# An antibody Fv against a bacterial rhodanese domain

A loop threonine, flanked by a proline and an arginine, is the most distinctive residue of this site on a bacterial rhodanese domain-containing protein: the starting antibody reaches it with both chains. All the structures and effects described here are computed, from predicted models assessed at the interface, and none is measured.

Target sequence: MNILNWLPFGKVPEITVKQLNKTIDHVQILDVRTALEFRQSHIKGAINLPITQFNSAHIAKLNLDPTRPVVTICLSAHRSIPATRQLNKMNFNASQLQGGMREWWRRDQPCVKGD

Starting Fv: VH: EVQLVESGGGLIQPGGSLRLSCAASGLDFSFYLMSWVRQAPGKGLEWVSVITNVGNTNYADSVKGRFTISRDNSKNTLYLQMNSLRAEDTAVYYCARGSGAFDSWGQGTLVTVSS VL: DIQMTQSPSSLSASVGDRVTITCQASQDISSRLNWYQQKPGKAPKLLIYDASKLHTGVPSRFSGSGSGTDFTFTISSLQPEDIATYYCQQRKNLQLTFGQGTRLEIK

Co-folded model of the target and the binder:
Amino acid sequence: MNILNWLPFGKVPEITVKQLNKTIDHVQILDVRTALEFRQSHIKGAINLPITQFNSAHIAKLNLDPTRPVVTICLSAHRSIPATRQLNKMNFNASQLQGGMREWWRRDQPCVKGD
Amino acid sequence: EVQLVESGGGLIQPGGSLRLSCAASGLDFSFYLMSWVRQAPGKGLEWVSVITNVGNTNYADSVKGRFTISRDNSKNTLYLQMNSLRAEDTAVYYCARGSGAFDSWGQGTLVTVSS
Amino acid sequence: DIQMTQSPSSLSASVGDRVTITCQASQDISSRLNWYQQKPGKAPKLLIYDASKLHTGVPSRFSGSGSGTDFTFTISSLQPEDIATYYCQQRKNLQLTFGQGTRLEIK
């Protein structure tokens, strides 16, 4: 395991809330927060895979579409850094949401509850 | 409002090299998967190559080892370096944006490989 | 590699006819198939994505169905402006192969 790939710092591709909204019907949203955080508030259509379970075997079970962008989300765009790296290492087209769910909430964007 | 404009086509002898460019505007270029698709005169569409946001690539077998796709996200430009050109590479070359499907295409640029 | 085989390679039909084109994948691609229209001298235009979803602005006479290996594209009532070549494309992986195309003419 390359430990540097799992550290929550360094540069990865990013997308803003405004950019995400322009493409939301065509992206795959992967929320790496805890299941409890996800159930309380998340973006409609997002898939939850907590960062603690974020490995190639669990990612493969999601059957992600490699031709569509993947947007990773955490609370503040730190936990999603290593998730984005792992997805791009697996030849996905992945970017993280700049500012994470905090920025989504700050801009009063719509959320849903539950699984 | 998305515009993709190919350039660099022309007449070249077999064995020669040519570099195609695709200038993109009206989109968040660095977010998207980009592709080259070609069409020989009177023939069908042939996918040539694809590149992800972070530079991971794939190629059709017919061009592997001879063609190199690249992108410069700071210039919103996609490239195709074509080496060891053959008569069967004669085609219109299209630049296309990918997000599950090719929803935006350029007009194409003609490459003719002939003695 | 995933091979895409379209049938027929060409067809003629009358205005108002129902037109059906098929596409077969050499392996299971679930619903990861697109359909394109290309008129002479023009770039292709996306009609249908994910096998059955209509792209924005595409008339409702166009439809698609299927999953796995067998896919169908239908024009419910052929119009004169539908003269074109139609292509399927698989997107299961990053080898984005097209079918051979189906040339559609009006009788």

Numbering runs sequentially along each chain. Antibody residues are marked VH or VL, and unmarked residues belong to the target. Each candidate is made from, and compared with, the best design so far, called the reference.

## VH Ser99Ala

VH Ser99, in CDR-H3, only grazes His26, Thr67, Arg68 and Pro69. Replacing it with alanine is computed to be favorable, and this candidate becomes the reference.

The alanine packs against Thr67, while VH Leu33 gains contact with Pro69 and VH Thr52 with Asn93. Removing a hydroxyl with no evident partner probably lets the heavy chain settle closer.

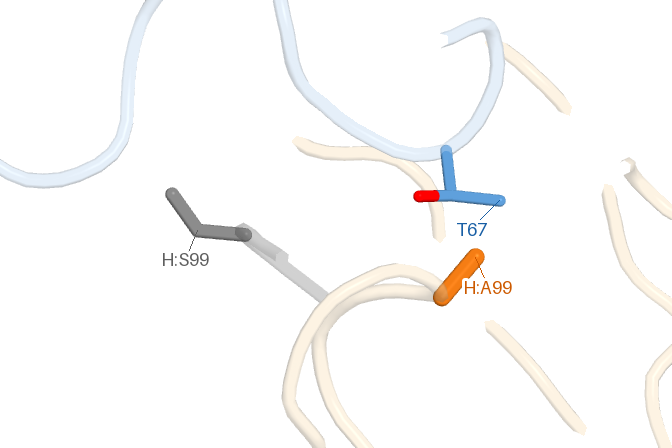
VH Ser99Ala beside Thr67, with the old binder laid onto the new pose, the old side chain gray, the new one orange and target residues blue. These views use one predicted model apiece and draw its polar contacts as dashes; a bond that most other predictions lack is treated as absent in the text.

## VL Arg32Gln

In CDR-L1, VL Arg32 hydrogen-bonds to the backbone of Asn63 and lies against Asp65. With glutamine here, the modelled interaction gets much weaker.

No reliable binding pose emerges. Glutamine can donate hydrogen bonds, but it may lack the reach or charge to hold this stretch of loop.

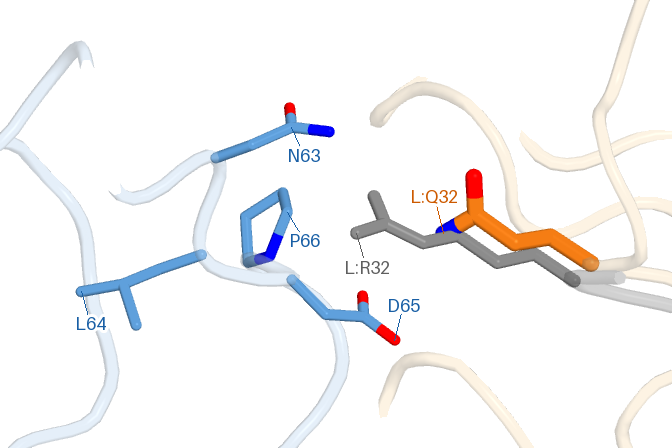
VL Arg32Gln laid onto the earlier design's pose, near Asn63, Leu64, Asp65 and Pro66.

## VL Leu94Phe

VL Leu94, in CDR-L3, rests on Pro66 and Thr67. Phenylalanine in its place is computed to be strongly unfavorable.

The Fv docks differently, and the ring merely brushes Asn91. A rigid aromatic group perhaps cannot fit where the branched leucine sits.

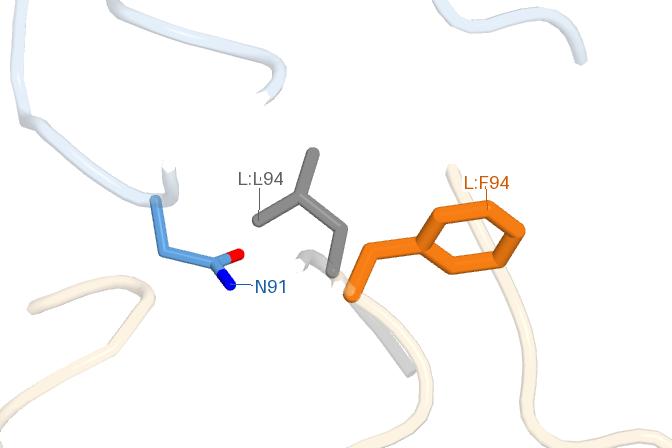
VL Leu94Phe near Asn91, with the old binder laid onto the new pose.

## VL Arg91Ser

VL Arg91, also in CDR-L3, forms a salt bridge with Asp65 and packs on Thr67, but sits near the positive charge of Arg68. Shortening it to serine leaves the modelled interaction about the same, so the reference stands.

Serine keeps only the Thr67 contact. Losing the salt bridge may be offset by relief from the repulsion.

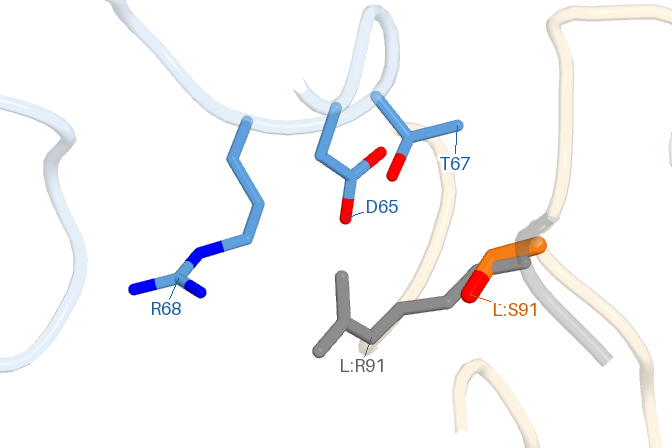
VL Arg91Ser with Asp65, Thr67 and Arg68.

## VL Arg32Leu

This candidate puts leucine in place of VL Arg32, the partner of Asp65 and the Asn63 backbone. The replacement is computed to be highly unfavorable.

As with glutamine, the prediction finds no convincing pose. Since neither a polar nor a hydrophobic substitute serves, the position seems to need arginine's long, positively charged hydrogen-bond donor.

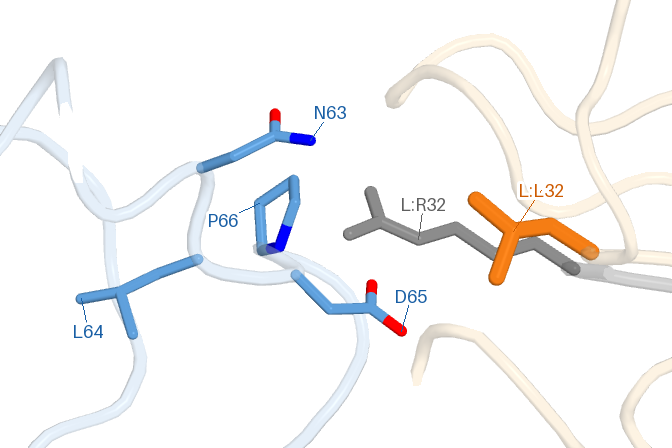
VL Arg32Leu laid onto the earlier design's pose, beside the loop from Asn63 to Pro66.

## VL Asn93Asp

VL Asn93 lies in CDR-L3, in marginal contact with Pro66 and Thr67. The modelled interaction gets far weaker when it becomes aspartate.

The pose changes, and the backbone of the new residue hydrogen-bonds to Asn91. The faint original contacts do not explain so large an effect, though added negative charge near the loop carrying Asp65 might contribute.

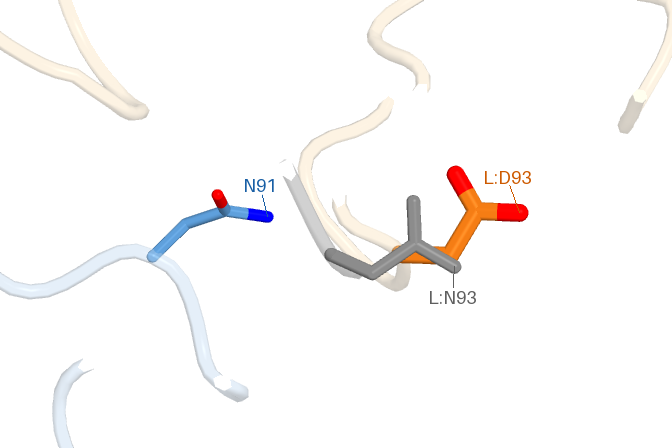
VL Asn93Asp near the target's Asn91, with the old binder laid onto the new pose.

## VH Phe31Tyr

VH Phe31, in CDR-H1, packs among Ile15, Thr23, Val27, Pro69, Val71 and Ser95, and its backbone hydrogen-bonds to Asn93. Adding a hydroxyl to make tyrosine is computed to be very unfavorable.

The backbone bond survives, but the ring now touches only Ile15 and Gln19, while VH Tyr32 picks up Thr23. This largely nonpolar pocket probably has neither room nor a partner for the hydroxyl.

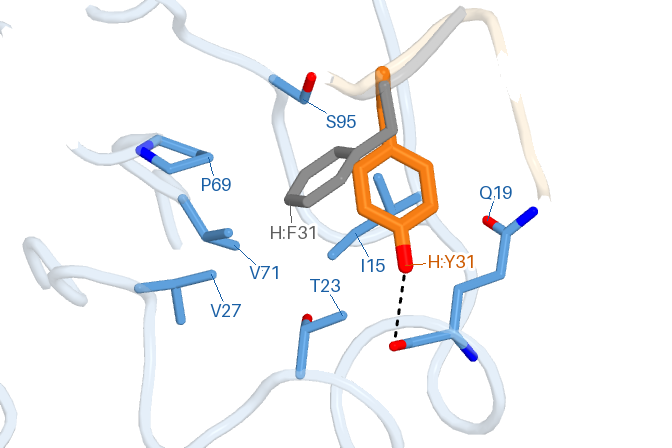
VH Phe31Tyr with Ile15, Gln19, Thr23, Val27, Pro69, Val71 and Ser95.

## VH Phe31Leu

Next, leucine replaces VH Phe31 at the same pocket. The modelled interaction gets weaker, though less severely than with tyrosine.

Leucine likewise keeps the backbone bond and packs only on Ile15 and Gln19. VH Asp28 gains a salt bridge with Lys22 and VH Leu33 a backbone hydrogen bond to Asn93, while VL Tyr49 loses His26. Hydrophobicity alone appears insufficient, and the pocket seems to suit the size and flat shape of a phenyl ring.

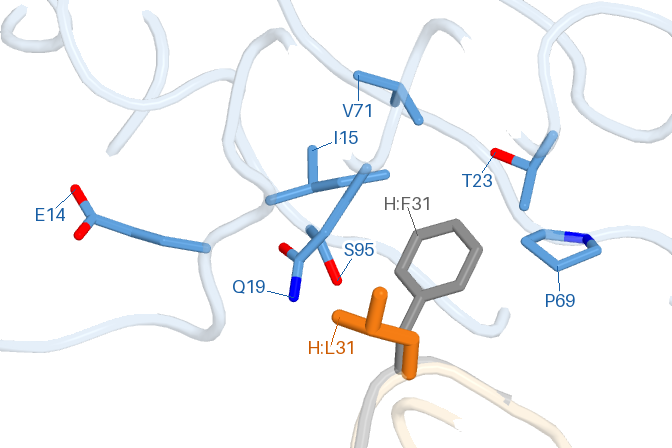
VH Phe31Leu with Glu14, Ile15, Gln19, Thr23, Pro69, Val71 and Ser95.

## VH Leu33His

VH Leu33, in CDR-H1, packs on Pro69 and Asn93. Histidine is computed to be roughly neutral and is not carried forward.

In a different pose, it packs on Asn93 and hydrogen-bonds to it through the backbone, but leaves Pro69. Because the docking changes, this says little about whether histidine suits the original arrangement.

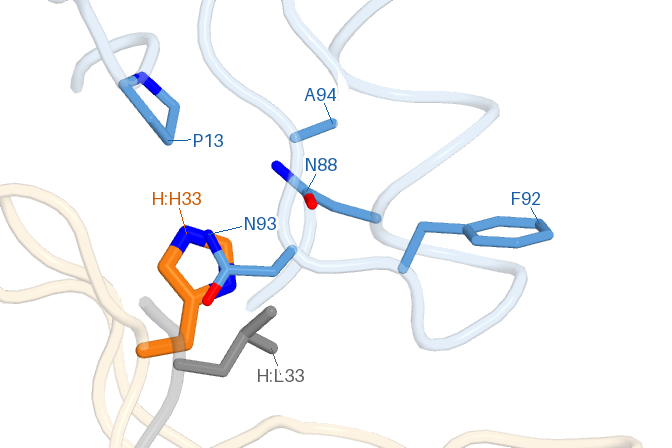
VH Leu33His with Pro13, Asn88, Phe92, Asn93 and Ala94, the old binder laid onto the new pose.

## VH Gly100Gln

VH Gly100, in CDR-H3, makes a backbone-to-backbone hydrogen bond with Thr67. Giving it a glutamine side chain makes the modelled interaction much weaker.

The complex has no dependable predicted pose. Such a close backbone approach may leave no space for a side chain, or may require a conformation that glycine adopts most easily.

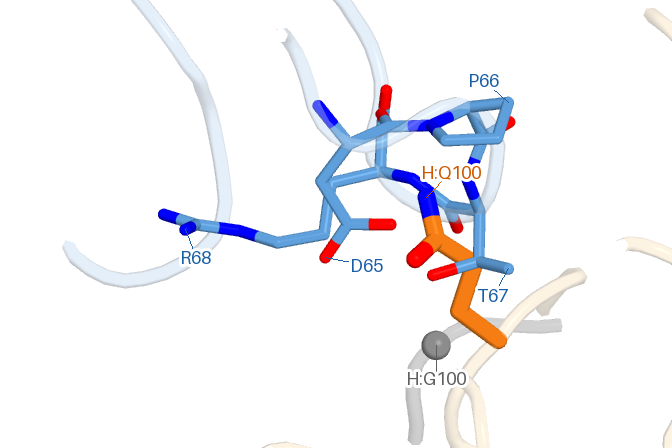
VH Gly100Gln laid onto the earlier design's pose, near Asp65, Pro66, Thr67 and Arg68.

## VH Gly100His

Histidine is now tried at VH Gly100, against the same Thr67 backbone. This replacement is computed to be strongly unfavorable too.

The Fv shifts, with histidine packing on Pro66, Asn91 and Phe92 and hydrogen-bonding to the backbones of Met90 and Asn91. These contacts come at the expense of the original fit, again suggesting that a bulky residue cannot be accommodated there.

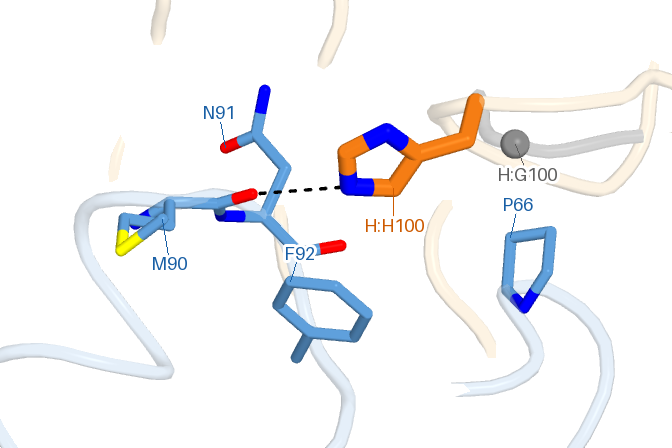
VH Gly100His with Pro66, Met90, Asn91 and Phe92, the old binder laid onto the new pose.

## VH Asn56Ser

From CDR-H2, VH Asn56 hydrogen-bonds to Asn91 and to the backbone of Asn88. With serine, the modelled interaction weakens sharply.

The docking changes and serine finds no consistent partner. Its hydroxyl probably cannot span the two residues that the longer amide bridges.

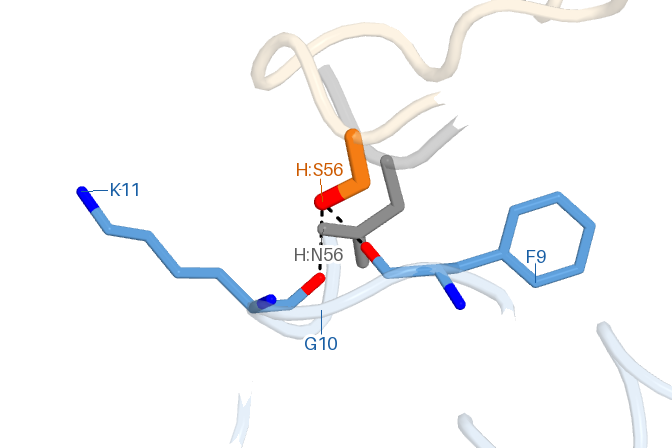
VH Asn56Ser with Phe9, Gly10 and Lys11, the old binder laid onto the new pose.

## VL Arg91His

Here histidine replaces VL Arg91, which pairs with Asp65 and packs on Thr67 close to Arg68. The modelled interaction gets stronger, and the candidate becomes the reference, retaining VH Ser99Ala.

Histidine hydrogen-bonds to both Asp65 and Thr67 and still packs on the threonine. VH Leu33 gains contact with Thr67 and Arg68, and the VH Gly100 backbone gains another hydrogen bond to Thr67. A mostly uncharged imidazole probably avoids the repulsion, as serine does, while supplying polar contacts that serine does not.

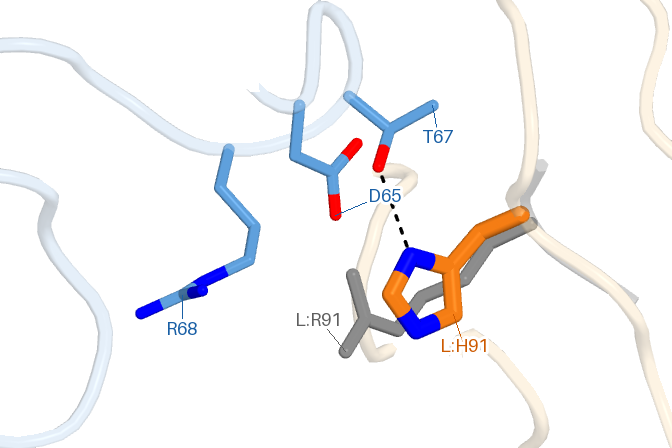
VL Arg91His with Asp65, Thr67 and Arg68.

## VL Lys92Ile

VL Lys92, in CDR-L3, has only a glancing contact with Pro66. Isoleucine is computed to make essentially no difference, and lysine stays.

The new side chain is just as peripheral, which probably explains why such different chemistry matters so little.

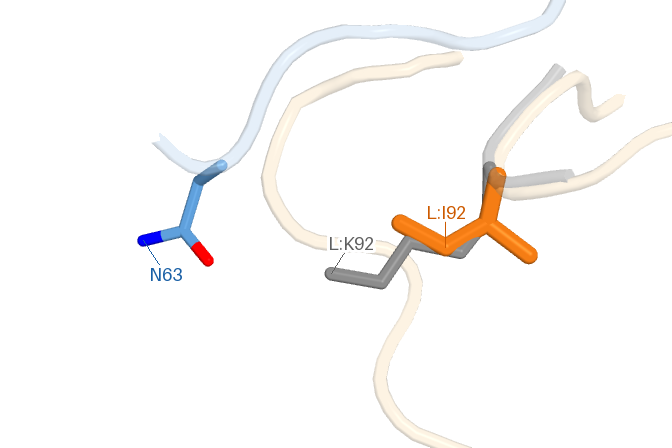
VL Lys92Ile shown with Asn63.

## VH Gly98Leu

VH Gly98, in CDR-H3, has no persistent contact with the target. Leucine here is computed to be favorable and joins the reference.

It packs on Thr67, VH Tyr32 gains a hydrogen bond to Thr23, and VL Arg32 gains one to the Leu64 backbone. In exchange, VH Ala99 leaves Thr67, VH Gly100 gives up its extra hydrogen bond, and VL Arg32 loses a salt bridge with Asp65. Leucine plausibly fills spare room beside the threonine, although the surrounding adjustments may also contribute.

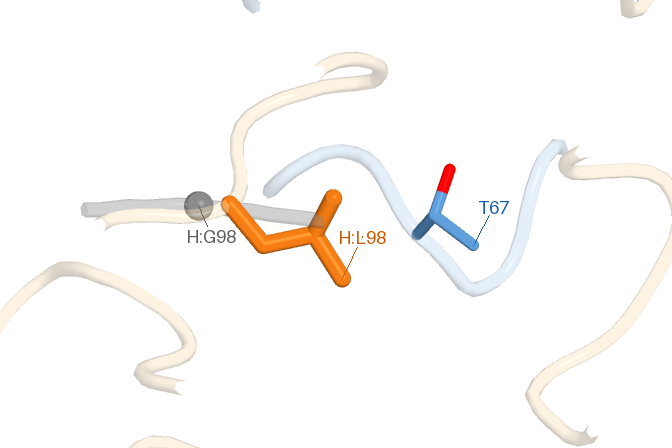
VH Gly98Leu beside Thr67.

## The resulting design

The best design combines VH Gly98Leu/Ser99Ala with VL Arg91His. Its interface is confidently predicted, and the modelled interaction is much stronger than at the start.

Final Fv: VH: EVQLVESGGGLIQPGGSLRLSCAASGLDFSFYLMSWVRQAPGKGLEWVSVITNVGNTNYADSVKGRFTISRDNSKNTLYLQMNSLRAEDTAVYYCARLAGAFDSWGQGTLVTVSS VL: DIQMTQSPSSLSASVGDRVTITCQASQDISSRLNWYQQKPGKAPKLLIYDASKLHTGVPSRFSGSGSGTDFTFTISSLQPEDIATYYCQQHKNLQLTFGQGTRLEIK

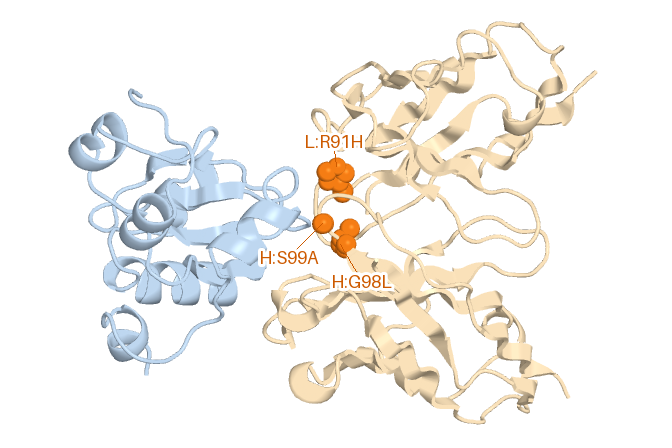
The whole final complex, with the target pale blue, the binder pale orange and the side chains that differ from the start as orange spheres.

## What the target wants from a binder

The predictions favor a close fit around Thr67: leucine at VH 98 for packing, alanine over serine at VH 99, glycine at VH 100 for the backbone hydrogen bond, and leucine over phenylalanine at VL 94. Between Asp65 and Arg68, they prefer a hydrogen-bonding histidine at VL 91 to either arginine or serine, while the Asn63 and Leu64 backbone calls for arginine at VL 32.

Elsewhere, the models favor phenylalanine at VH 31 for the pocket lined by Ile15, Val27, Pro69 and Val71, and an asparagine amide at VH 56 to link Asn88 and Asn91. VH Asn53 also hydrogen-bonds along the strand from Asn93 to Ser95, though its importance is untested, and VL 92 appears permissive.

The changes predicted to cost most are bulk at VH 100 or VL 94, a hydroxyl on the VH 31 ring, a shorter side chain at VH 56, aspartate at VL 93, and an uncharged substitute for VL Arg32.